# Shaping a helical minibinder against a bacterial HIT domain

A protein surface that mixes hydrocarbon with charge sets a binder two tasks: to shield the nonpolar side chains from water, and to leave the neighbouring charges either solvated or suitably paired. The site considered here, on a HIT domain-containing protein from Actinomycetota, is such a surface. The binder has 80 residues in three helices. All structures and outcomes are model predictions, and experiments might show something different.

Target sequence: MSDCLFCRIIEGEIPSKFVYEDETAVAFLDINPWQQGHTLVVPRRHVADALEDPTALAEITPAIGAVGNLLKKKLGASACNILSNAGADSGQEVFHLHVHVLPRYADNPGISNMRGPISDDLDQVHSRITAKR

Starting binder: QPSRRERERGRRRMRRAREIYFELFEAGPSPSERAYYMRSFEYNYRRAAEEAGVSPERVDRVIAMVRRRSEELAERQRRR

Backbone model:
């Protein structure tokens, strides 16, 4: 049936620290957290990432909001990063859509710099994106 | 000291973890998935072992064996 770790977790076959669930989503703590309280919000149905089926991301948006507010209330987080990696080169390790909700605290704010090489040919980039081909 | 019922539950969870994760490893996960699955196995297996009262030394040997088996499966899958 399932060759996906997160599907096994959702089905209850593998224990996890669940913090939220509804009809379309579950949320559980990441066992290798980047920040204290690092939580994964996942759709119950299997979708590899947010780009392959954007409707799955839409379905879990209420859960993402609920989890973020729960972490602020219960852990005293002042902010959250909300991100999802789509594809191995972005850092995705399990190919079941998951949204990281990363609580942040005043003593360690911010995220890693995501800047890479930047071109000054903005018109060229825009033309490539808007080309009919 | 864990109760008899807790030890029995822990032993069941240890067996179940080996079964489930072996199925996951056999499914041919990518290298990054395999690494993640292995970390997940270690975490859950250790917690089940604590409940079962099994020594850390024995747990370490089982984890090492599972890691070797996972790598052997990965090697076979690459040769196809």
């Amino acid at each position: 049936m399932s060759d996906c770790l997160f599907c096994r977790i959702i089905e209850g076959e593998i224990p996890s620290k669940f913090v939220y669930e509804d009809e379309t989503a579950v949320a559980f703590l990441d066992i290798n957290p980047w920040q204290q309280g690092h939580t994964l919000v996942v759709p119950r149905r299997h979708v590899a990432d947010a780009l392959e089926d954007p409707t799955a991301l839409a379905e879990i948006t209420p859960a993402i909001g609920a989890v973020g507010n729960l972490l602020k209330k219960k852990l005293g987080a002042s902010a959250c990063n909300i991100l999802s990696n789509a594809g191995a080169d972005s850092g995705q390790e399990v190919f079941h859509l998951h949204v990281h909700v990363l609580p942040r605290y005043a003593d360690n704010p911010g995220i890693s710099n995501m800047r890479g090489p930047i071109s000054d040919d903005l018109d060229q980039v825009h033309s490539r994106i808007t080309a009919k081909r | 000291q864990p109760s008899r019922r807790e030890r029995e539950r822990g032993r069941r969870r240890m067996r179940r973890a080996r079964e489930i994760y072996f199925e996951l490893f056999e499914a041919g996960p990518s290298p990054s998935e395999r690494a993640y699955y292995m970390r997940s196995f270690e975490y859950n297996y250790r917690r089940a072992a604590e409940e079962a009262g099994v020594s850390p030394e024995r747990v370490d040997r089982v984890i090492a064996m599972v890691r070797r088996r996972s790598e052997e499966l990965a090697e076979r899958q690459r040769r196809r």

The target offers nonpolar L5, F6 and I9 on a helix, and I14, P15, I31, V94 and F95 in loops. Among them lie the charges of D3, R8, E13, K17 and E93. The binder meets this surface with its first two helices. Each round alters the current lead, meaning the best design so far, and is judged against it.

## Round 1: R12→E, S40→Y and Y43→H

Three changes are made to the binder, R12→E, S40→Y and Y43→H, and the predicted outcome is an improvement. In helix 2, S40 only grazes target L5 and I31, whereas Y40 lies against L5, I9, I14 and I31 and hydrogen-bonds to S16. A ring with a polar tip plausibly suits this greasy patch and its polar edge, though the changes are not separated. H43 retains the contact with target I31, and position 12 stays unengaged. Binder N44 gains a hydrogen bond to the target's P15 backbone, while binder R16 loses its salt bridge to E13. All three changes carry forward.

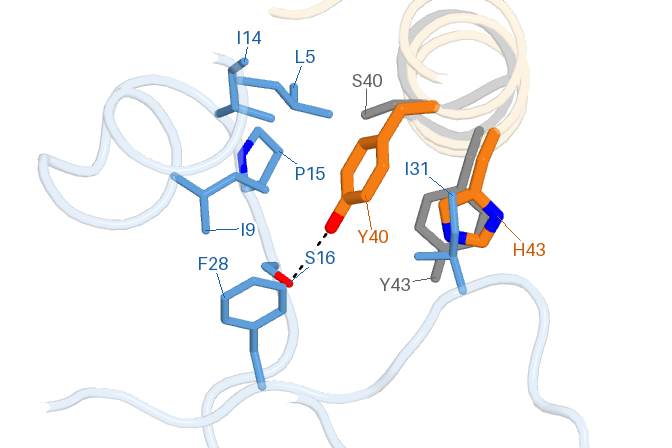
S40→Y and Y43→H, with old side chains gray, new ones orange, and target residues including L5, I9, I14, S16 and I31 blue. Throughout, dashed lines are the polar contacts of just the one model drawn; only those that persist from model to model count as bonds in the text.

## Round 2: L24→N and Y40→H

Once L24→N and Y40→H are introduced, the binder is predicted to bind far more loosely, and cannot be placed reliably. In the lead, L24 in helix 1 covers target D3, C4 and L5. Both replacements are more polar, so two of the side chains shielding L5 probably become harder to bury.

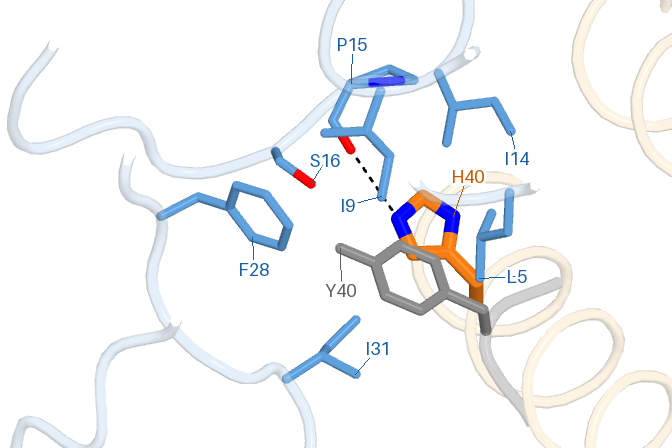
Y40→H beside target L5, I9, I14, S16 and I31.

## Round 3: E33→K and Y36→N

For E33→K with Y36→N, the computed verdict is a large loss, with no dependable binding arrangement. In the lead, E33 rests against target F95, and Y36 spans L5, F6, E93 and V94. Asparagine is probably too short and polar to replace that ring, although the charge reversal may also contribute.

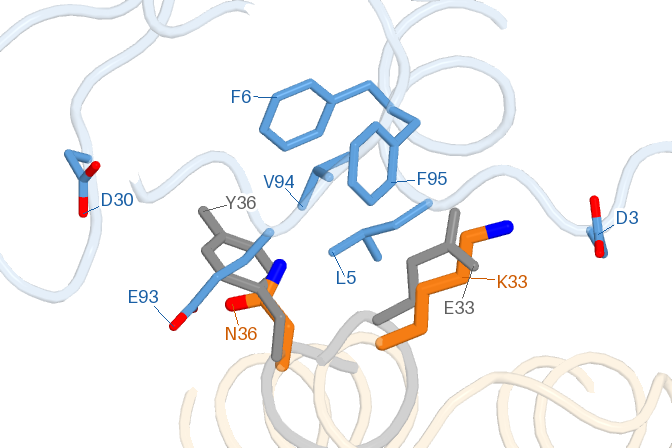
Y36→N and E33→K near target L5, F6, E93, V94 and F95.

## Round 4: E23→R and S32→R

With E23→R and S32→R, predicted binding deteriorates sharply and the binder's position becomes uncertain. E23 normally forms a salt bridge with target R8, which arginine would be expected to repel. At position 32, arginine could in principle pair with target E93, but its bulk may not fit where serine sits.

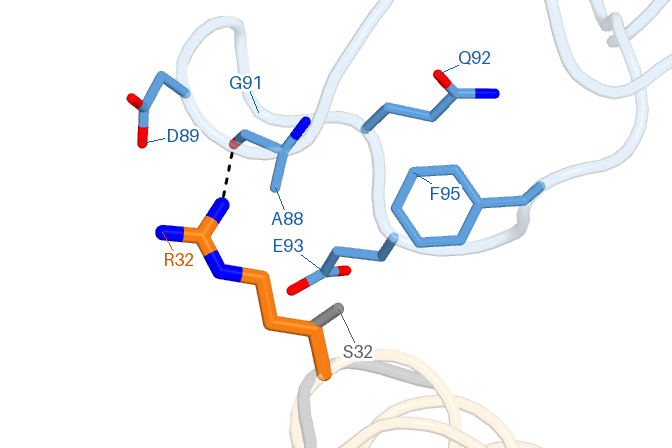
S32→R near target Q92, E93 and F95.

## Round 5: S32→L and Y40→V

The changes S32→L and Y40→V bring a steep predicted decline. L32 adds target A88 to the existing E93 contact, but V40 reaches only L5 and I31, giving up I9, I14 and the S16 hydrogen bond. Binder Y21 also loses target L5 and I14, and N44 loses its hydrogen bond. Nonpolar character without reach appears insufficient at position 40.

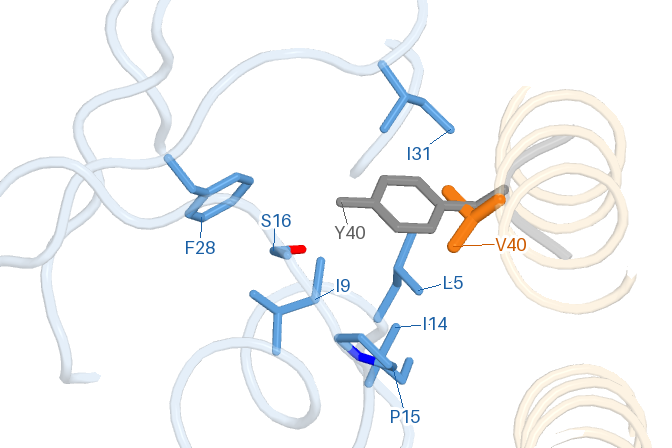
Y40→V among target L5, I9, I14 and I31.

## Round 6: A17→L and S32→V

Once A17→L and S32→V are in place, the binder is predicted to bind more tightly. L17 brushes target P15, with which alanine has no stable contact, and V32 lies against E93 as serine does. Extra nonpolar surface at both edges may help, but such small contact differences explain little. This variant becomes the current lead.

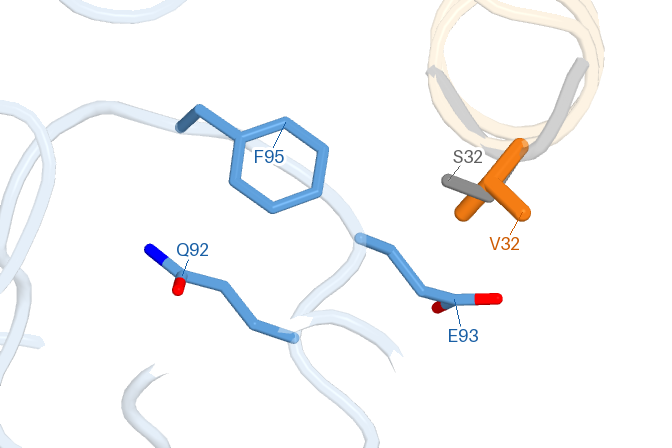
S32→V beside target Q92, E93 and F95.

## Round 7: L24→E, Y37→K and Y40→L

For L24→E, Y37→K and Y40→L together, the computed verdict is a heavy loss, and no trustworthy complex emerges. All three original residues touch target L5, and Y37 also hydrogen-bonds to the D3 backbone. The variant would put two charges beside that leucine, one of them an acid near D3, while removing the ring at position 40.

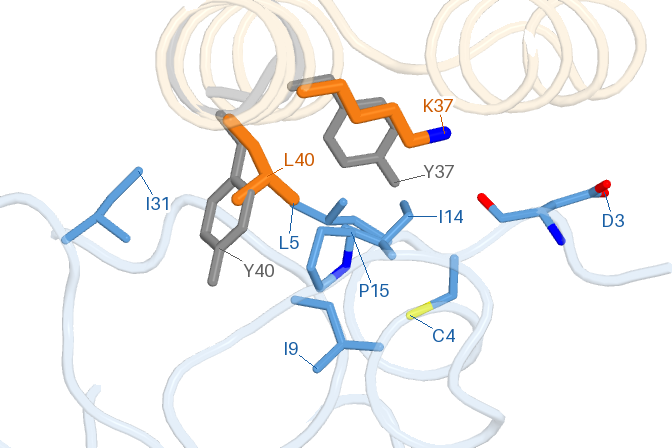
Y40→L and Y37→K, overlaid on the earlier design's pose, near target D3, L5, I9 and I14.

## Round 8: E23→R and Y37→L

With E23→R and Y37→L, predicted binding deteriorates greatly. R23 sits close to target R8, replacing an ion pair with like charges. L37 still touches L5 but has no hydroxyl to bond with the D3 backbone. The disturbance spreads: binder L24 loses target L5, and Y40 loses I14 and its hydrogen bond to S16.

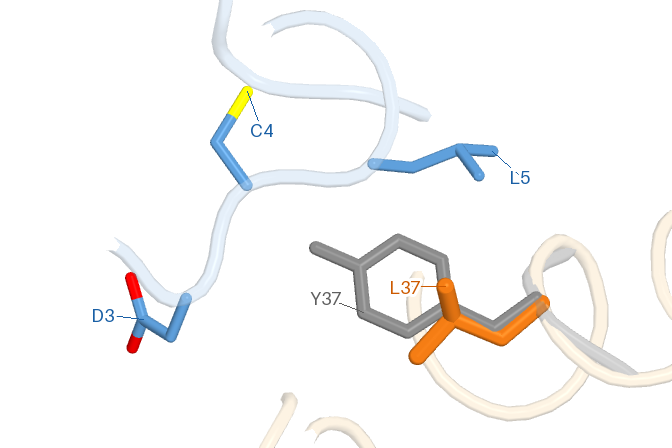
Y37→L beside target D3, C4 and L5.

## Round 9: L24→F and Y37→D

The changes L24→F and Y37→D produce a large predicted decline and leave the binding geometry unresolved. Phenylalanine keeps position 24 nonpolar but may crowd target D3, C4 and L5. Aspartate would withdraw a ring from L5 and bring negative charge toward D3. Either could be responsible.

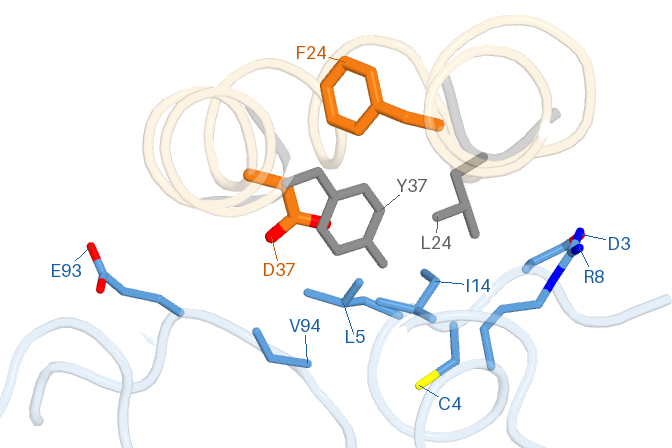
L24→F and Y37→D, superimposed on the earlier design's pose, near target D3, C4 and L5.

## Round 10: N44→V and R78→A

Once N44→V and R78→A are made, the binder is predicted to bind about as before. V44 trades the hydrogen bond to target P15 for nonpolar contact with I14 and P15, perhaps an even exchange. Binder E33 gains a hydrogen bond to the F95 backbone, and Y21 loses L5. Position 78, in helix 3, remains unengaged. Neither change is kept.

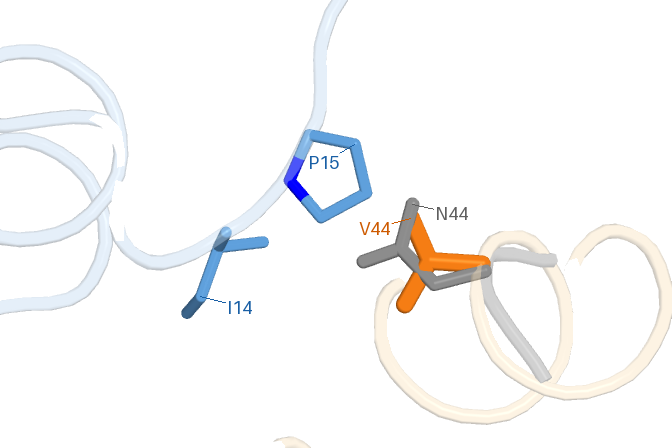
N44→V beside target I14 and P15.

## Round 11: R16→Q and E23→I

For R16→Q with E23→I, the computed verdict is a large loss. Q16 gives up only a glancing contact with target E13, while I23 merely skims R8 and cannot form the salt bridge. Binder R13 newly touches target P15. Losing the ion pair is the likelier cause, consistent with both E23→R variants.

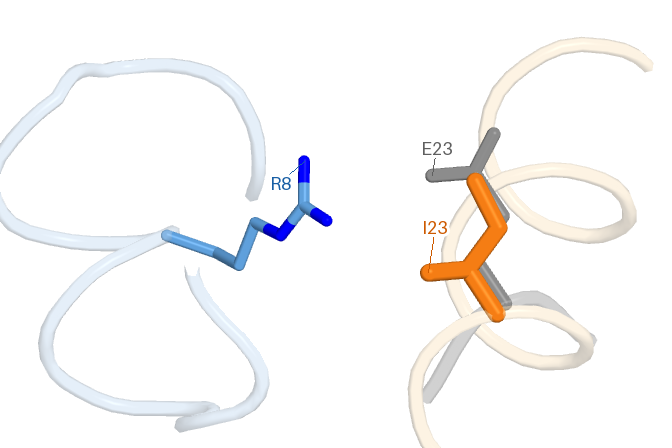
E23→I beside target R8.

## Round 12: I20→V and Y21→Q

With I20→V and Y21→Q, predicted binding deteriorates. The shorter V20 keeps target I14 and touches R8 but loses E13. Q21 makes no lasting contact where tyrosine covers L5 and I14, probably leaving them less shielded. Binder E23 also approaches the like-charged target E13, while Y37 gains a hydrogen bond to the L5 backbone.

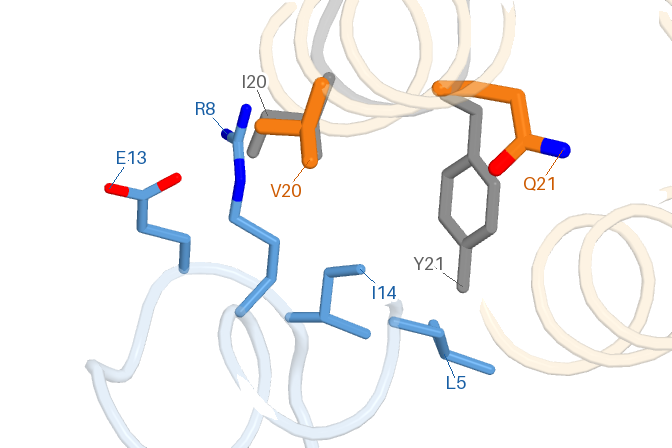
I20→V and Y21→Q near target L5, R8, E13 and I14.

## Round 13: R16→M, E33→T and Y40→F

The changes R16→M, E33→T and Y40→F give a predicted decline. F40 preserves the nonpolar contacts of tyrosine but cannot hydrogen-bond to target S16. T33 exchanges contact with F95 for a hydrogen bond to the E93 backbone, and M16, like arginine, only skirts E13. Binder N44 loses its hydrogen bond as Y37 gains one to the L5 backbone. The hydroxyl of Y40 may therefore matter, though its effect is not isolated.

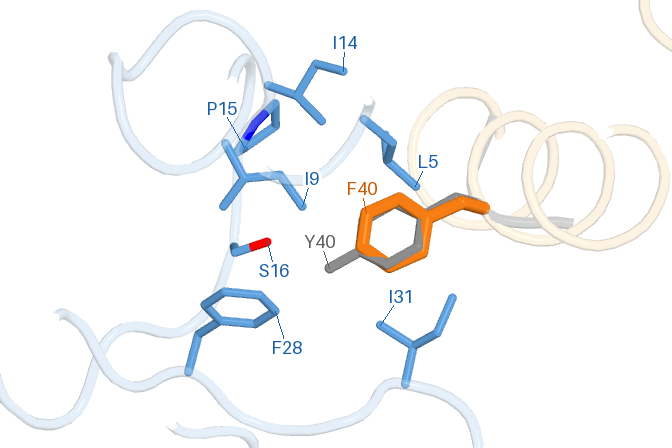
Y40→F among target L5, I9, I14, S16 and I31.

## Round 14: Y21→F and H43→Y

Once Y21→F and H43→Y are introduced, predicted binding is essentially unchanged. F21 covers target L5 and I14 as tyrosine does, suggesting that this hydroxyl is dispensable. Y43, like histidine, rests against I31, and binder N44 loses its hydrogen bond. The current lead stands.

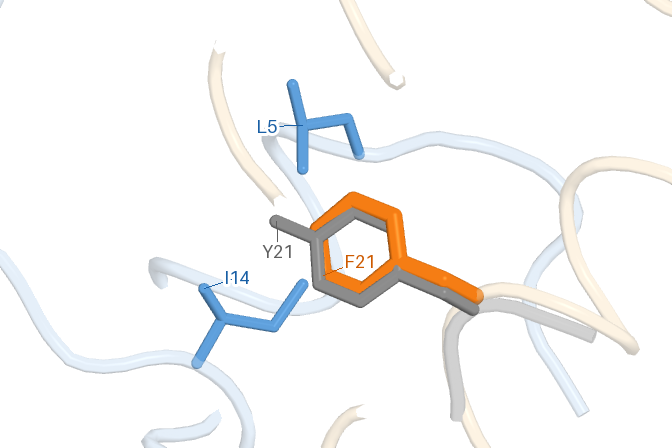
Y21→F beside target L5 and I14.

## Round 15: R13→M and Y21→F

For R13→M with Y21→F, the computed verdict is a gain. Methionine settles against target P15, whose nonpolar ring the lead's arginine does not steadily engage. F21 again covers L5 and I14, and the N44 hydrogen bond again disappears. Comparison with round 14 points toward M13, although position 43 also differs between those variants. Both changes carry forward.

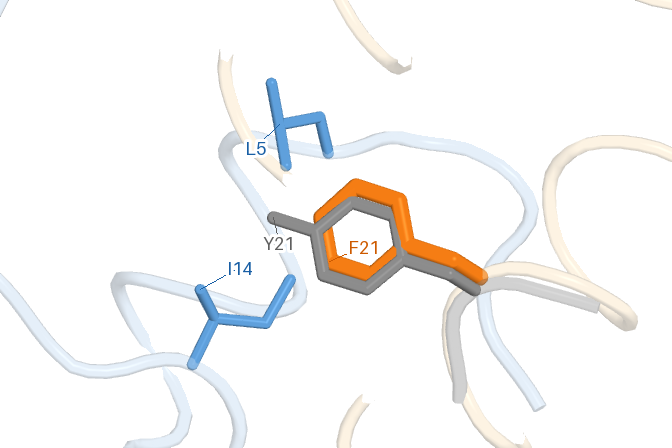
Y21→F against target L5 and I14.

## Round 16: L17→A, Y40→L and H43→K

With L17→A, Y40→L and H43→K, predicted binding deteriorates severely, and the binder finds no convincing placement. The variant shortens a side chain that brushes target I14 and P15 and strips away both rings that meet I31. Losing Y40 is a plausible cause, since every variant replacing it fares poorly.

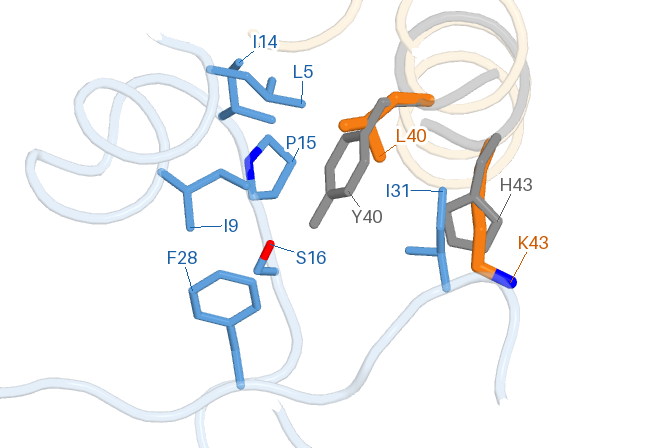
Y40→L and H43→K near target L5, I9, I14 and I31.

## Round 17: E50→A and R78→A

The changes E50→A and R78→A make no appreciable predicted difference. Neither position holds the target before or after, so their charges seem to contribute little to binding. The current lead is retained.

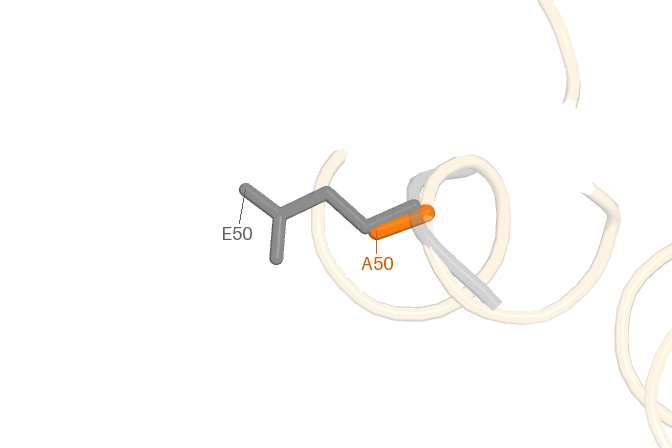
E50→A, with no target residue near enough to draw.

## Round 18: Q1→G, E19→P and R67→Q

Once Q1→G, E19→P and R67→Q are made, the binder is predicted to bind far more loosely, with no reliable orientation. None of the original residues steadily touches the target, so contacts do not explain this. Proline lacks the amide hydrogen that a helix needs, and at position 19 it may distort helix 1 just before I20, F21, E23 and L24.

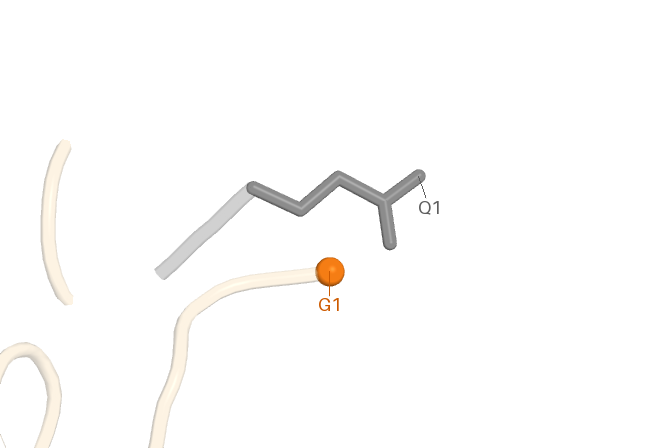
Q1→G, overlaid on the earlier design's pose, with no target residue near enough to draw.

## The resulting design

The best design overall comes from round 15 and carries R12→E, R13→M, A17→L, Y21→F, S32→V, S40→Y and Y43→H. It is predicted to bind far better than the starting design, through a confidently modelled interface.

Final binder: QPSRRERERGREMMRRLREIFFELFEAGPSPVERAYYMRYFEHNYRRAAEEAGVSPERVDRVIAMVRRRSEELAERQRRR

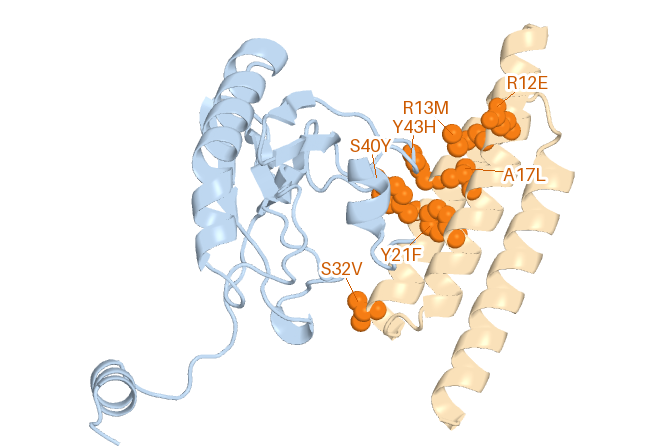
The final complex, with the target pale blue, the binder pale orange, and side chains that differ from the start as orange spheres.

## What this target asks of a binder

The predictions favor a nonpolar enclosure around target L5 and I14, built from binder I20, an aromatic ring at 21, L24, and tyrosines at 36, 37 and 40. Y40 has the broadest support, reaching across the hydrophobic patch to hydrogen-bond with target S16. Around this core, they favor glutamate at 23 opposite target R8, and modest nonpolar additions at the edges: M13 and L17 near target P15, and V32 near E93. Binder R39 pairs with target E93 in both the starting and final designs, but is never varied.

Positions 43, 44, 50 and 78 appear tolerant of the replacements tried. The predictions disfavor shortening the core side chains or making them more polar, removing the negative charge at 23, and placing proline within helix 1. Because every round combines changes, these preferences remain inferences about individual positions.